The target is an SRPBCC domain-containing protein from Halobacteria. Its site combines leucine- and phenylalanine-rich loops with neighbouring strands that carry polar and charged side chains.

Target sequence: MRTIRTAVEIDASPSAVWDVLTDFSSYPAWNPHVPHASGDLRVGEAVDIVVRREGGKDRSMTVTITALEPERRLEWVGKLLSPRLFEGRHTLELEPLGEERTRLVNREELSGVFARFATTDEPERDYEAMNRALKTRVERAPSIA

The starting binder is an antibody Fv: VH: QVQLQESGPGLVKPSETLSLTCTVSGFSDTNFFLHWVRQAPGKGLEWLGVIFDSGVHQYNTPFTSRLTISVDTSKNQFSLKLSSVTAADTAVYYCARGDLVVFYHWGQGTLVTVSS VL: EIVLTQSPDFQSVTPKEKVTITCRASQSVAEFLHWYQQKPDQSPKLLIKHEDDPESGIPSRFSGSGSGTDFTLTINSLEAEDAATYYCQQVSDDTITFGQGTKLEIK

Predicted structure:
């Protein structure tokens, strides 16, 4: 198993961060790592995503939503043939640091016998780019209230 | 240089078990995937399953109840068994070495005919 | 299951022609689309991996392109030895499939 773990602190409420994370239709406008996501955002449902890695080609895959805990956790899982051969678990967790401050933990767990052949040398770069883009998107969005 | 050799009976009776062996030679490499692929006469290629050196495997869904793929790493041999065969199982059977997604080296294939 | 549909099924071709073979996937596939050549009475041989990456030793007249659902194998100046059946192949979350094949014959 290989774990990639990155984090960012965002000057916004968990609710504001969650609203951006769960709006799949806006991903092409801000998300450099997952430029497309479509499907029914509901636990157990399949969602089609595109994954972009620096220096690599875009990869389309179907994932299953495995966690959707409001303002706390979004998780999806993809596989290639079977989990024992290859599985990727991507988890986005929100920790409140105050009413207008949130820590995002962006984690990917790669498992199965093929996992060590499926990653680049510096995989954190892609997730860090996603974290920065999310922070920028959320902090620049005007509050309606 | 990697070489793959399929072997087994060329004729199998209906309802019996087709049994094949793939022997890998050339040098002692580990950490590779062995795929089985078949081709009915005049038809296209059909993936049957894959196995990793450790024995971790996956079968193509239509074959799940009839197919067994195994490995004996002490002999660099991979086995395929397909039970309850019919004439529809008549094909050239290939083993192929690669990673999980690409088949780099193919054996010569062996024709198995299912006939009374 | 992802279905790969090749076009054409068969083509009679003249040496030195440019030949284009297409493979259409029923769902998007990226980095997992590969091409194989099978000459008469021979095993398949890897030509192009990951859409556009020629395998070592493959003549430069062969090239691959495409992304998403639409992929192309191109032979820029056909030679007589290129008479063969060509297959595309993908790997997905549940299976591996091949296209139905494209047979090229030389006139």
């Amino acid at each position: 198993m290989r774990t990639i773990r990155t984090a960012v602190e965002i000057d916004a409420s968990p609710s504001a961060v969650w609203d951006v994370l769960t709006d799949f239709s806006s991903y092409p406008a801000w998300n450099p790592h997952v430029p497309h996501a479509s499907g029914d955002l509901r636990v157990g449902e399949a969602v089609d995503i595109v994954v972009r890695r620096e220096g690599g080609k875009d990869r389309s895959m179907t994932v299953t939503i495995t966690a959707l805990e409001p303002e706390r956790r979004l998780e999806w899982v993809g596989k290639l043939l079977s989990p024992r051969l290859f599985e990727g678990r991507h988890t986005l967790e929100l920790e409140p640091l105050g009413e207008e401050r949130t820590r995002l933990v962006n984690r990917e767990e790669l498992s199965g016998v093929f996992a060590r052949f499926a990653t680049t040398d510096e995989p954190e770069r892609d997730y860090e780019a996603m974290n920065r883009a999310l922070k920028t998107r959320v902090e620049r969005a005007p509050s309606i209230a | 240089q990697v070489q793959l050799q399929e072997s087994g009976p060329g004729l199998v009776k209906p309802s019996e078990t087709l049994s094949l062996t793939c022997t890998v030679s050339g040098f002692s490499d580990t950490n590779f995937f062995l795929h089985w692929v078949r081709q009915a006469p005049g038809k296209g290629l059909e993936w049957l399953g894959v196995i990793f050196d450790s024995g971790v495997h996956q079968y193509n869904t239509p074959f799940t109840s009839r197919l067994t793929i195994s490995v004996d790493t002490s002999k660099n041999q991979f086995s395929l068994k397909l039970s309850s065969v019919t004439a529809a199982d008549t094909a050239v059977y290939y083993c192929a070495r690669g990673d999980l997604v690409v088949f780099y080296h193919w054996g010569q294939g062996t024709l198995v005919t299912v006939s009374s | 299951e992802i279905v790969l549909t090749q076009s054409p099924d068969f083509q009679s071709v003249t040496p030195k022609e440019k030949v284009t073979i297409t493979c259409r996937a029923s769902q998007s596939v990226a980095e997992f689309l590969h091409w194989y050549q099978q000459k008469p009475d021979q095993s398949p041989k890897l030509l192009i991996k990951h859409e556009d990456d020629p395998e070592s030793g493959i003549p430069s007249r062969f090239s691959g392109s495409g992304s998403g659902t639409d992929f192309t194998l191109t032979i820029n100046s056909l030679e007589a030895e290129d008479a063969a059946t060509y297959y595309c192949q993908q790997v997905s979350d549940d299976t591996i499939t091949f296209g139905q094949g494209t047979k090229l014959e030389i006139k």

All structures and outcomes here are computed predictions, with no binding measurements behind them. Heavy- and light-chain residues carry the prefixes H: and L:, and unprefixed residues belong to the target. Numbering runs sequentially along each chain. Each mutant is made from, and compared with, the parent sequence, meaning the best design so far.

## H:Asn31 to Ser, L:Asp52 to Glu

This double mutant, modelled with the target, is seemingly a far weaker binder. In the parent sequence, H:Asn31 in CDR-H1 hydrogen-bonds to Arg116, and L:Asp52 in CDR-L2 forms a salt bridge with Lys57. The mutant cannot be placed reliably, so contacts do not explain the loss.

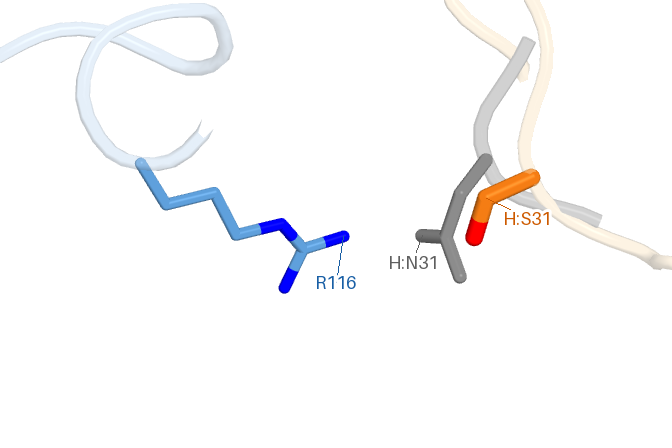
H:Asn31 to Ser near Arg116, overlaid on the parent pose, with the old side chain gray, the new one orange and the target blue. Here and below, any dashes link polar atoms that lie close in one sampled model; only those that persist from model to model count as bonds in the text.

## H:Asn31 to Ser, H:Phe33 to Ala

Carrying these mutations, the binder is predicted to bind far worse. H:Ser31 only grazes Arg116, and H:Ala33 gives up the ring's packing against Val113 and Phe114, although H:Phe52 picks up Leu85. Lost hydrophobic cover is a plausible cause, but the serine may contribute.

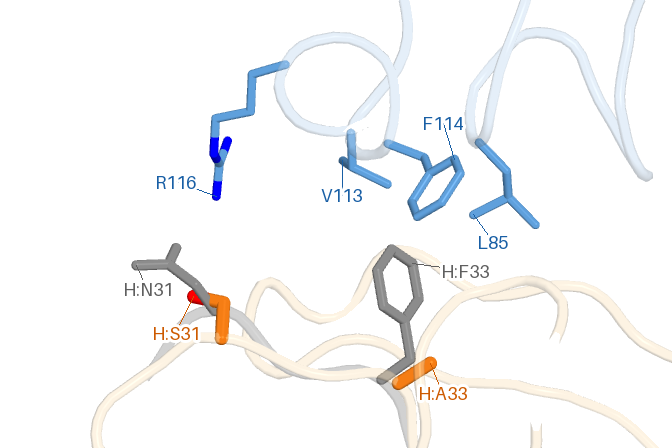
H:Asn31 to Ser and H:Phe33 to Ala, with Leu85, Val113, Phe114 and Arg116.

## L:His50 to Tyr

In the L:His50 to Tyr mutant, predicted recognition of the target is much poorer. This CDR-L2 position hydrogen-bonds to Lys57 through its backbone with either side chain, so the contacts leave the drop unexplained.

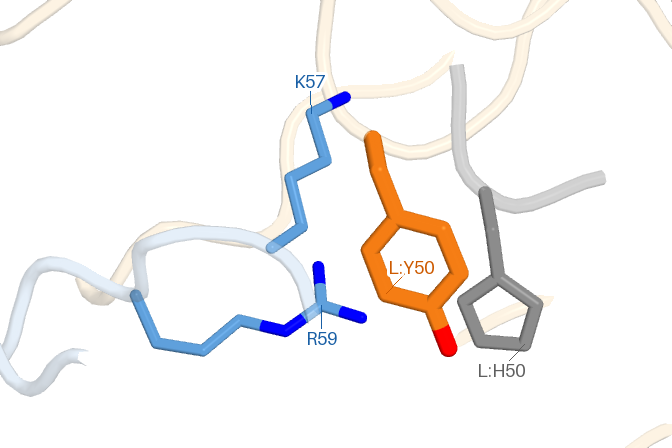
L:His50 to Tyr, with Lys57 and Arg59.

## L:Ala30 to His, L:Asp52 to Val

Bearing these substitutions, the binder is expected to bind much less strongly. In the parent sequence, L:Ala30 in CDR-L1 rests against Arg59 and L:Asp52 pairs with Lys57. Histidine adds bulk and valine removes a charge. Either could disturb the fit to this basic stretch, but the mutant's pose is too uncertain to tell.

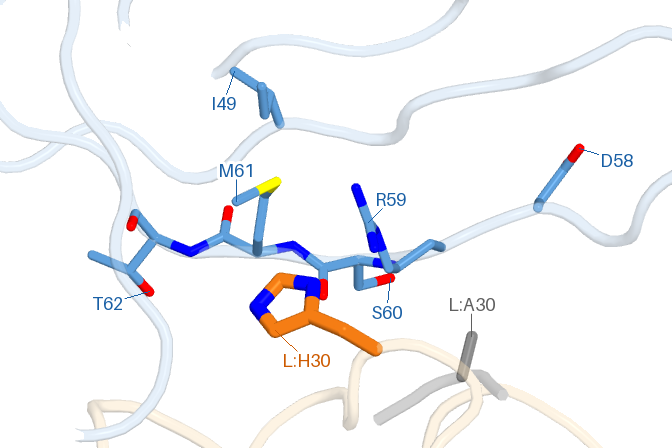
L:Ala30 to His, overlaid on the parent pose near Arg59, Ser60 and Met61.

## H:Asn31 to Asp

With H:Asn31 to Asp, computed binding gets far worse. Aspartate might seem a natural partner for Arg116, to which the asparagine hydrogen-bonds, yet no dependable pose emerges and the cause is unclear. A nearby opposite charge does not guarantee a salt bridge.

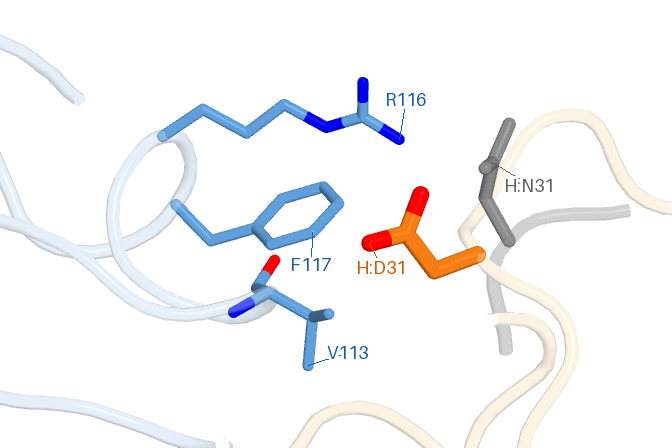
H:Asn31 to Asp, overlaid on the parent pose with Val113, Arg116 and Phe117.

## H:Leu100 to Glu, L:His50 to Tyr

Evaluated together, these mutations give much weaker predicted binding. H:Leu100 in CDR-H3 lies among Leu80, Leu81, Leu85 and Phe114, where a carboxylate would probably be costly to bury. However, the mutant has no reliable pose, and L:Tyr50, at the position bonded to Lys57, is already damaging alone.

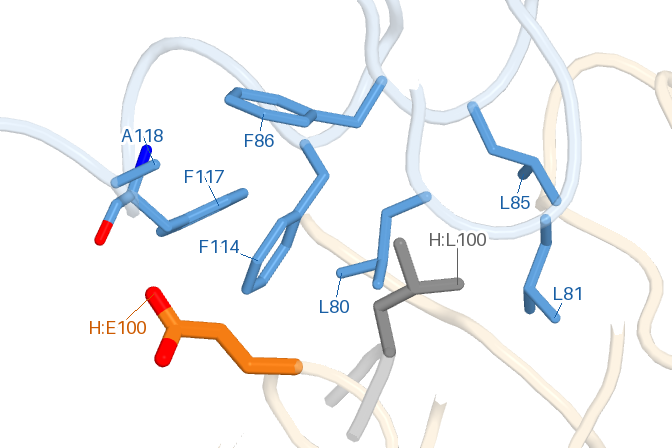
H:Leu100 to Glu, overlaid on the parent pose among Leu80, Leu81, Leu85 and Phe114.

## L:Val91 to Arg

The L:Val91 to Arg mutant, modelled with the target, appears a far weaker binder. The CDR-L3 valine sits against Leu81, whereas the mutant finds no convincing placement. A long, charged side chain probably suits this nonpolar spot poorly.

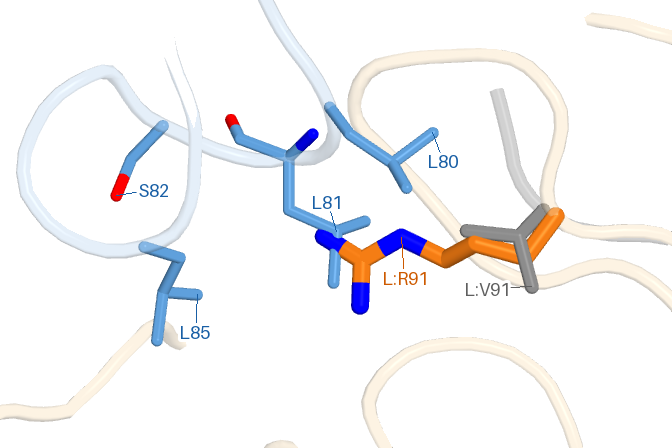
L:Val91 to Arg, overlaid on the parent pose with Leu80, Leu81, Ser82 and Leu85.

## L:Val91 to Ile, L:Asp93 to Ser

Carrying this pair, the binder is predicted to bind better, and it becomes the parent sequence. L:Ile91, one carbon larger than valine, reaches Leu80 as well as Leu81. L:Ser93 keeps the aspartate's packing against Lys79 and its backbone hydrogen bonds to Lys79 and Leu81.

Elsewhere, L:Asp94 gains a salt bridge with Lys79 and H:Val101 meets Phe114, while H:Leu100 loses Leu81. Fuller packing and the new charge pairing may both help, but neither mutation can be credited alone.

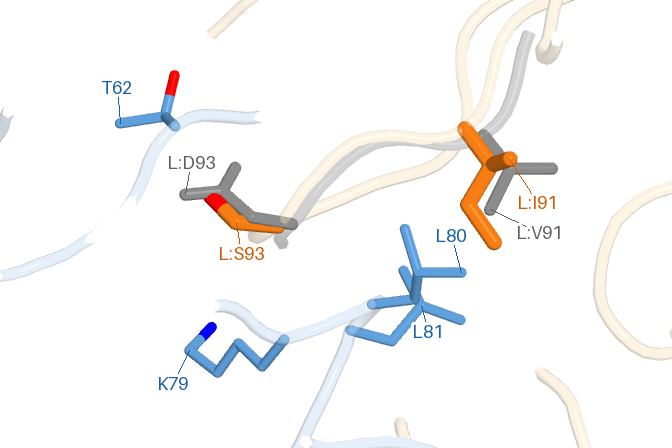
L:Val91 to Ile and L:Asp93 to Ser, with Thr62, Lys79, Leu80 and Leu81.

## H:Val50 to Leu, L:Asp52 to Glu

In this mutant, predicted recognition is poorer than in the parent sequence. H:Val50 in CDR-H2 only brushes Leu81 and Leu85, whereas leucine settles against Leu85. L:Glu52 retains the bridge to Lys57. H:Gln58 gains contact with Ser82 and Leu85, but H:Val56 loses Leu85 and L:Glu31 loses a salt bridge to Arg53. The longer side chains may be trading existing contacts for less useful ones.

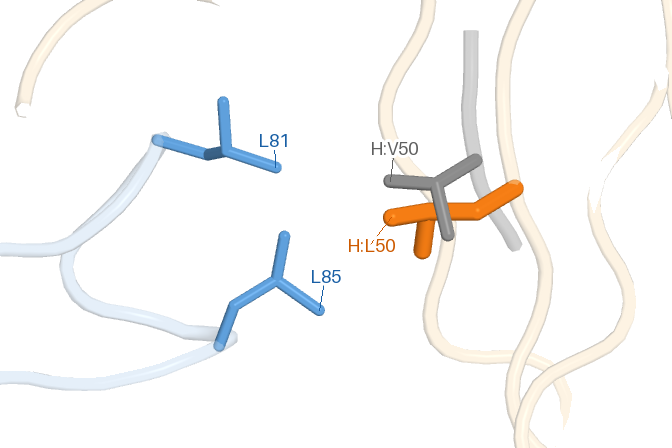
H:Val50 to Leu, with Leu81 and Leu85.

## L:Ser92 to Arg

Bearing L:Ser92 to Arg, the binder is expected to bind less strongly. The serine shares a backbone-to-backbone hydrogen bond with Leu81. Arginine bridges to Asp48, lies along Ser60 and Met61, and hydrogen-bonds to Thr62 and the Met61 backbone, while H:Leu100 regains Leu81. However, L:His50 and L:Glu51 lose their bonds to Lys57, and L:Ser93 its bond to Lys79. Those losses apparently outweigh the gains.

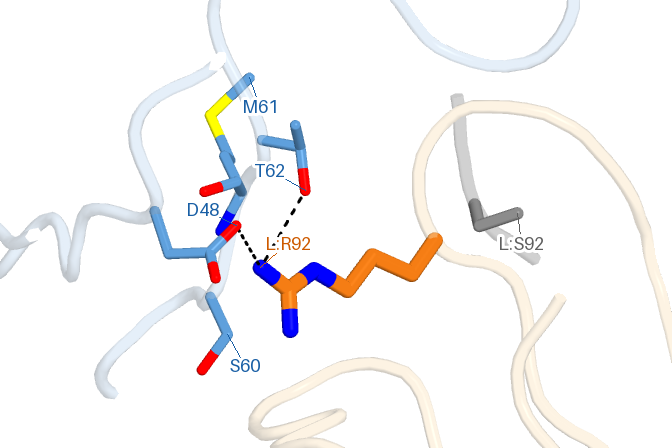
L:Ser92 to Arg, with Asp48, Ser60, Met61 and Thr62.

## L:Gln27 to Asp

With L:Gln27 to Asp, computed binding gets better, and the mutation joins the parent sequence. The CDR-L1 glutamine scarcely reaches Thr62, and aspartate makes no lasting contact, so the effect is probably indirect. Nearby L:Val29 now packs against Asp48, Ser60 and Met61, suggesting that the loop sits differently. The gain comes despite lost hydrogen bonds from H:Asn31 to Arg116 and L:Ser28 to Ser60, and a lost bridge between L:Glu31 and Arg53.

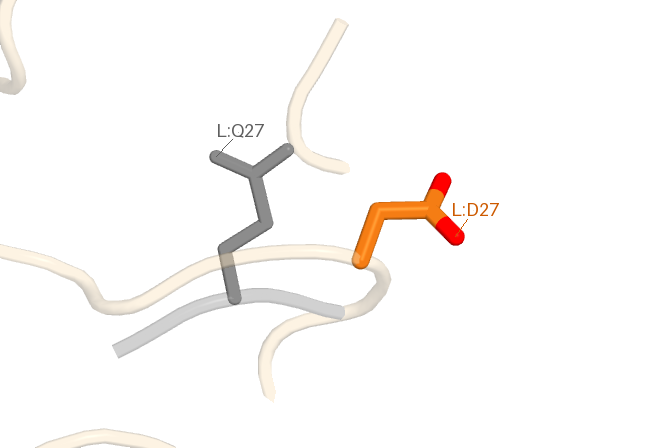
L:Gln27 to Asp, with the earlier binder overlaid on the new pose and no target residue near enough to draw.

## L:Glu51 to Gln, L:Ile91 to Leu

Evaluated together, these mutations give far weaker predicted binding. L:Glu51 forms salt bridges with Lys57 and Arg59, whereas neutral glutamine merely skims Lys57. L:Leu91 still contacts Leu80 and Leu81, but L:Val29 loses its packing. The missing charge is a likely cause, although leucine's different branching cannot be excluded.

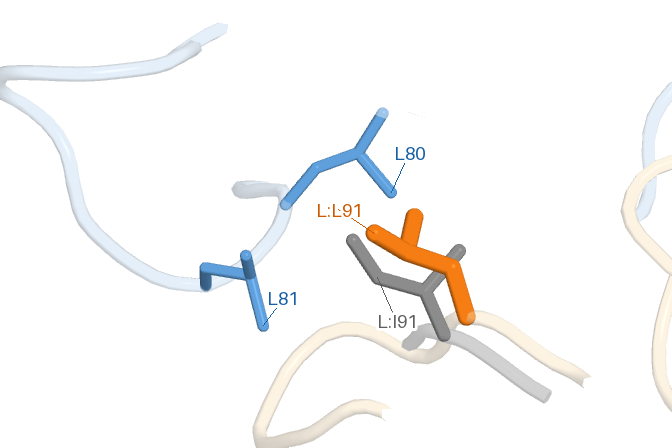
L:Ile91 to Leu, with Leu80 and Leu81.

## H:Phe52 to Met

The H:Phe52 to Met mutant, modelled with the target, is seemingly a weaker binder. Either side chain at this CDR-H2 position rests against Val113, so the contacts offer no explanation. A rigid ring may simply fit better than flexible methionine.

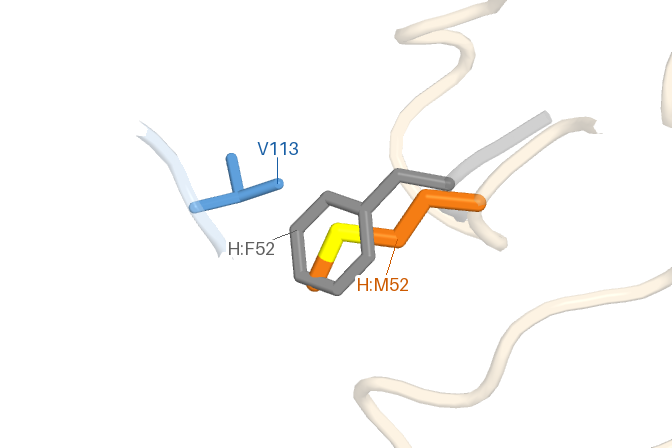
H:Phe52 to Met, with Val113.

## H:Asn31 to Phe, L:Asp52 to Glu

Carrying these mutations, the binder is predicted to bind far worse. In the parent sequence, H:Asn31 lightly touches Phe117 and L:Asp52 pairs with Lys57. The mutant adopts a different pose, with H:Phe31 against Arg59 and L:Glu52 lacking a stable partner. The ring's new contact therefore belongs to a rearranged interface.

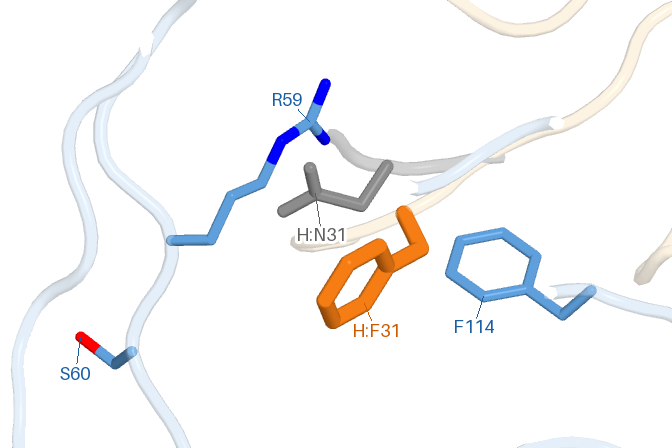
H:Asn31 to Phe, with the earlier binder overlaid on the new pose beside Arg59, Ser60 and Phe114.

## H:Val101 to Tyr

In the H:Val101 to Tyr mutant, predicted recognition is much poorer. The CDR-H3 valine only just meets Leu80, while tyrosine packs against Leu80 and Phe114, and H:Gln58 gains Ser82. Yet L:Val29 loses Asp48, Ser60 and Met61. The larger ring may shift the binder enough to unseat CDR-L1.

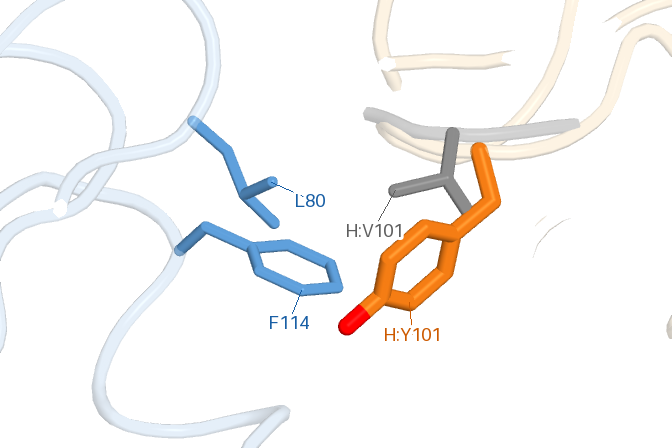
H:Val101 to Tyr, with Leu80 and Phe114.

## L:Ser28 to Tyr, L:Asp52 to Tyr

Bearing both tyrosines, the binder is expected to bind much less strongly. L:Ser28 hardly contacts Thr62, whereas L:Tyr28 lies against Asp48 and Ser60. L:Tyr52 touches Lys57 but cannot keep the salt bridge. H:Asn31 regains its Arg116 hydrogen bond and the H:His57 backbone bonds to Arg84, but L:Val29 loses its packing and L:Asp27 comes near the like-charged Asp48. Poorer electrostatics and a displaced loop could both contribute.

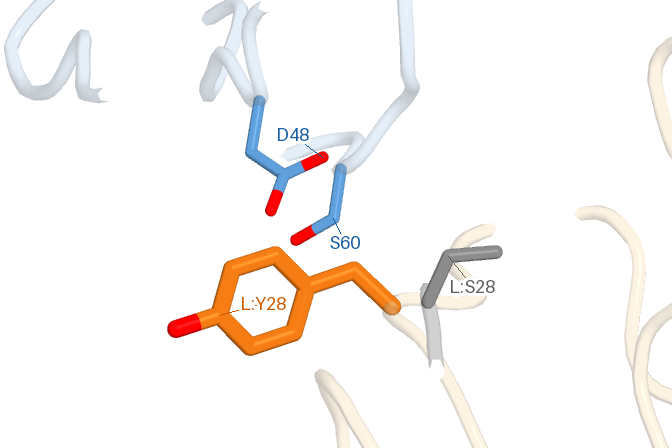
L:Ser28 to Tyr, with the earlier binder overlaid on the new pose beside Asp48 and Ser60.

## What the predictions favor

The best design carries L:Gln27 to Asp, L:Val91 to Ile and L:Asp93 to Ser. It is predicted to bind far better than the starting antibody, with a confidently modelled interface.

Final sequence: VH: QVQLQESGPGLVKPSETLSLTCTVSGFSDTNFFLHWVRQAPGKGLEWLGVIFDSGVHQYNTPFTSRLTISVDTSKNQFSLKLSSVTAADTAVYYCARGDLVVFYHWGQGTLVTVSS VL: EIVLTQSPDFQSVTPKEKVTITCRASDSVAEFLHWYQQKPDQSPKLLIKHEDDPESGIPSRFSGSGSGTDFTLTINSLEAEDAATYYCQQISSDTITFGQGTKLEIK

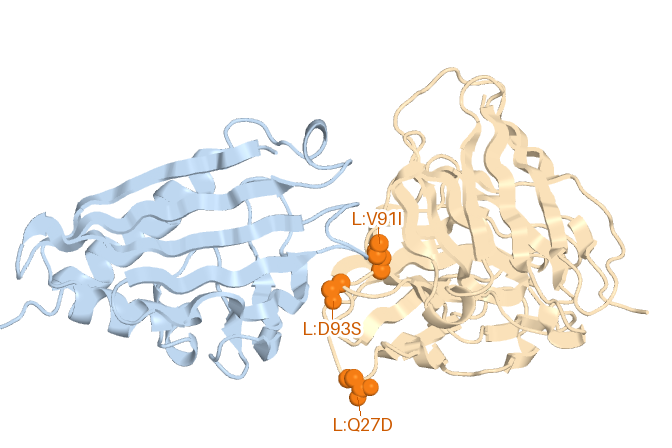
The whole final complex, with the target pale blue, the binder pale orange and side chains that differ from the start as orange spheres.

The predictions favor hydrophobic cover over the target's nonpolar loops. L:Ile91, L:Ile96, L:Phe32, H:Trp47 and H:Leu100 surround Leu80 and Leu81, while H:Phe33, H:Phe52 and H:Val56 together cover Leu85, Val113 and Phe114. Small residues at L:92 and L:93 suit the backbone pairing with Leu81.

Around this core, they favor acidic partners for basic residues: L:Glu51 for Lys57 and Arg59, L:Asp52 for Lys57, and L:Asp94 for Lys79. Every mutant replacing L:Asp52 fares worse, though always alongside another mutation. Aspartate is preferred at L:27, apparently helping L:Val29 settle against Asp48, Ser60 and Met61. H:Asn31 and L:His50 are best kept, for reasons the contacts do not reveal.

The predictions disfavor charge within the hydrophobic core, loss of the acids facing Lys57, and bulky replacements that gain local contacts at the expense of established ones elsewhere.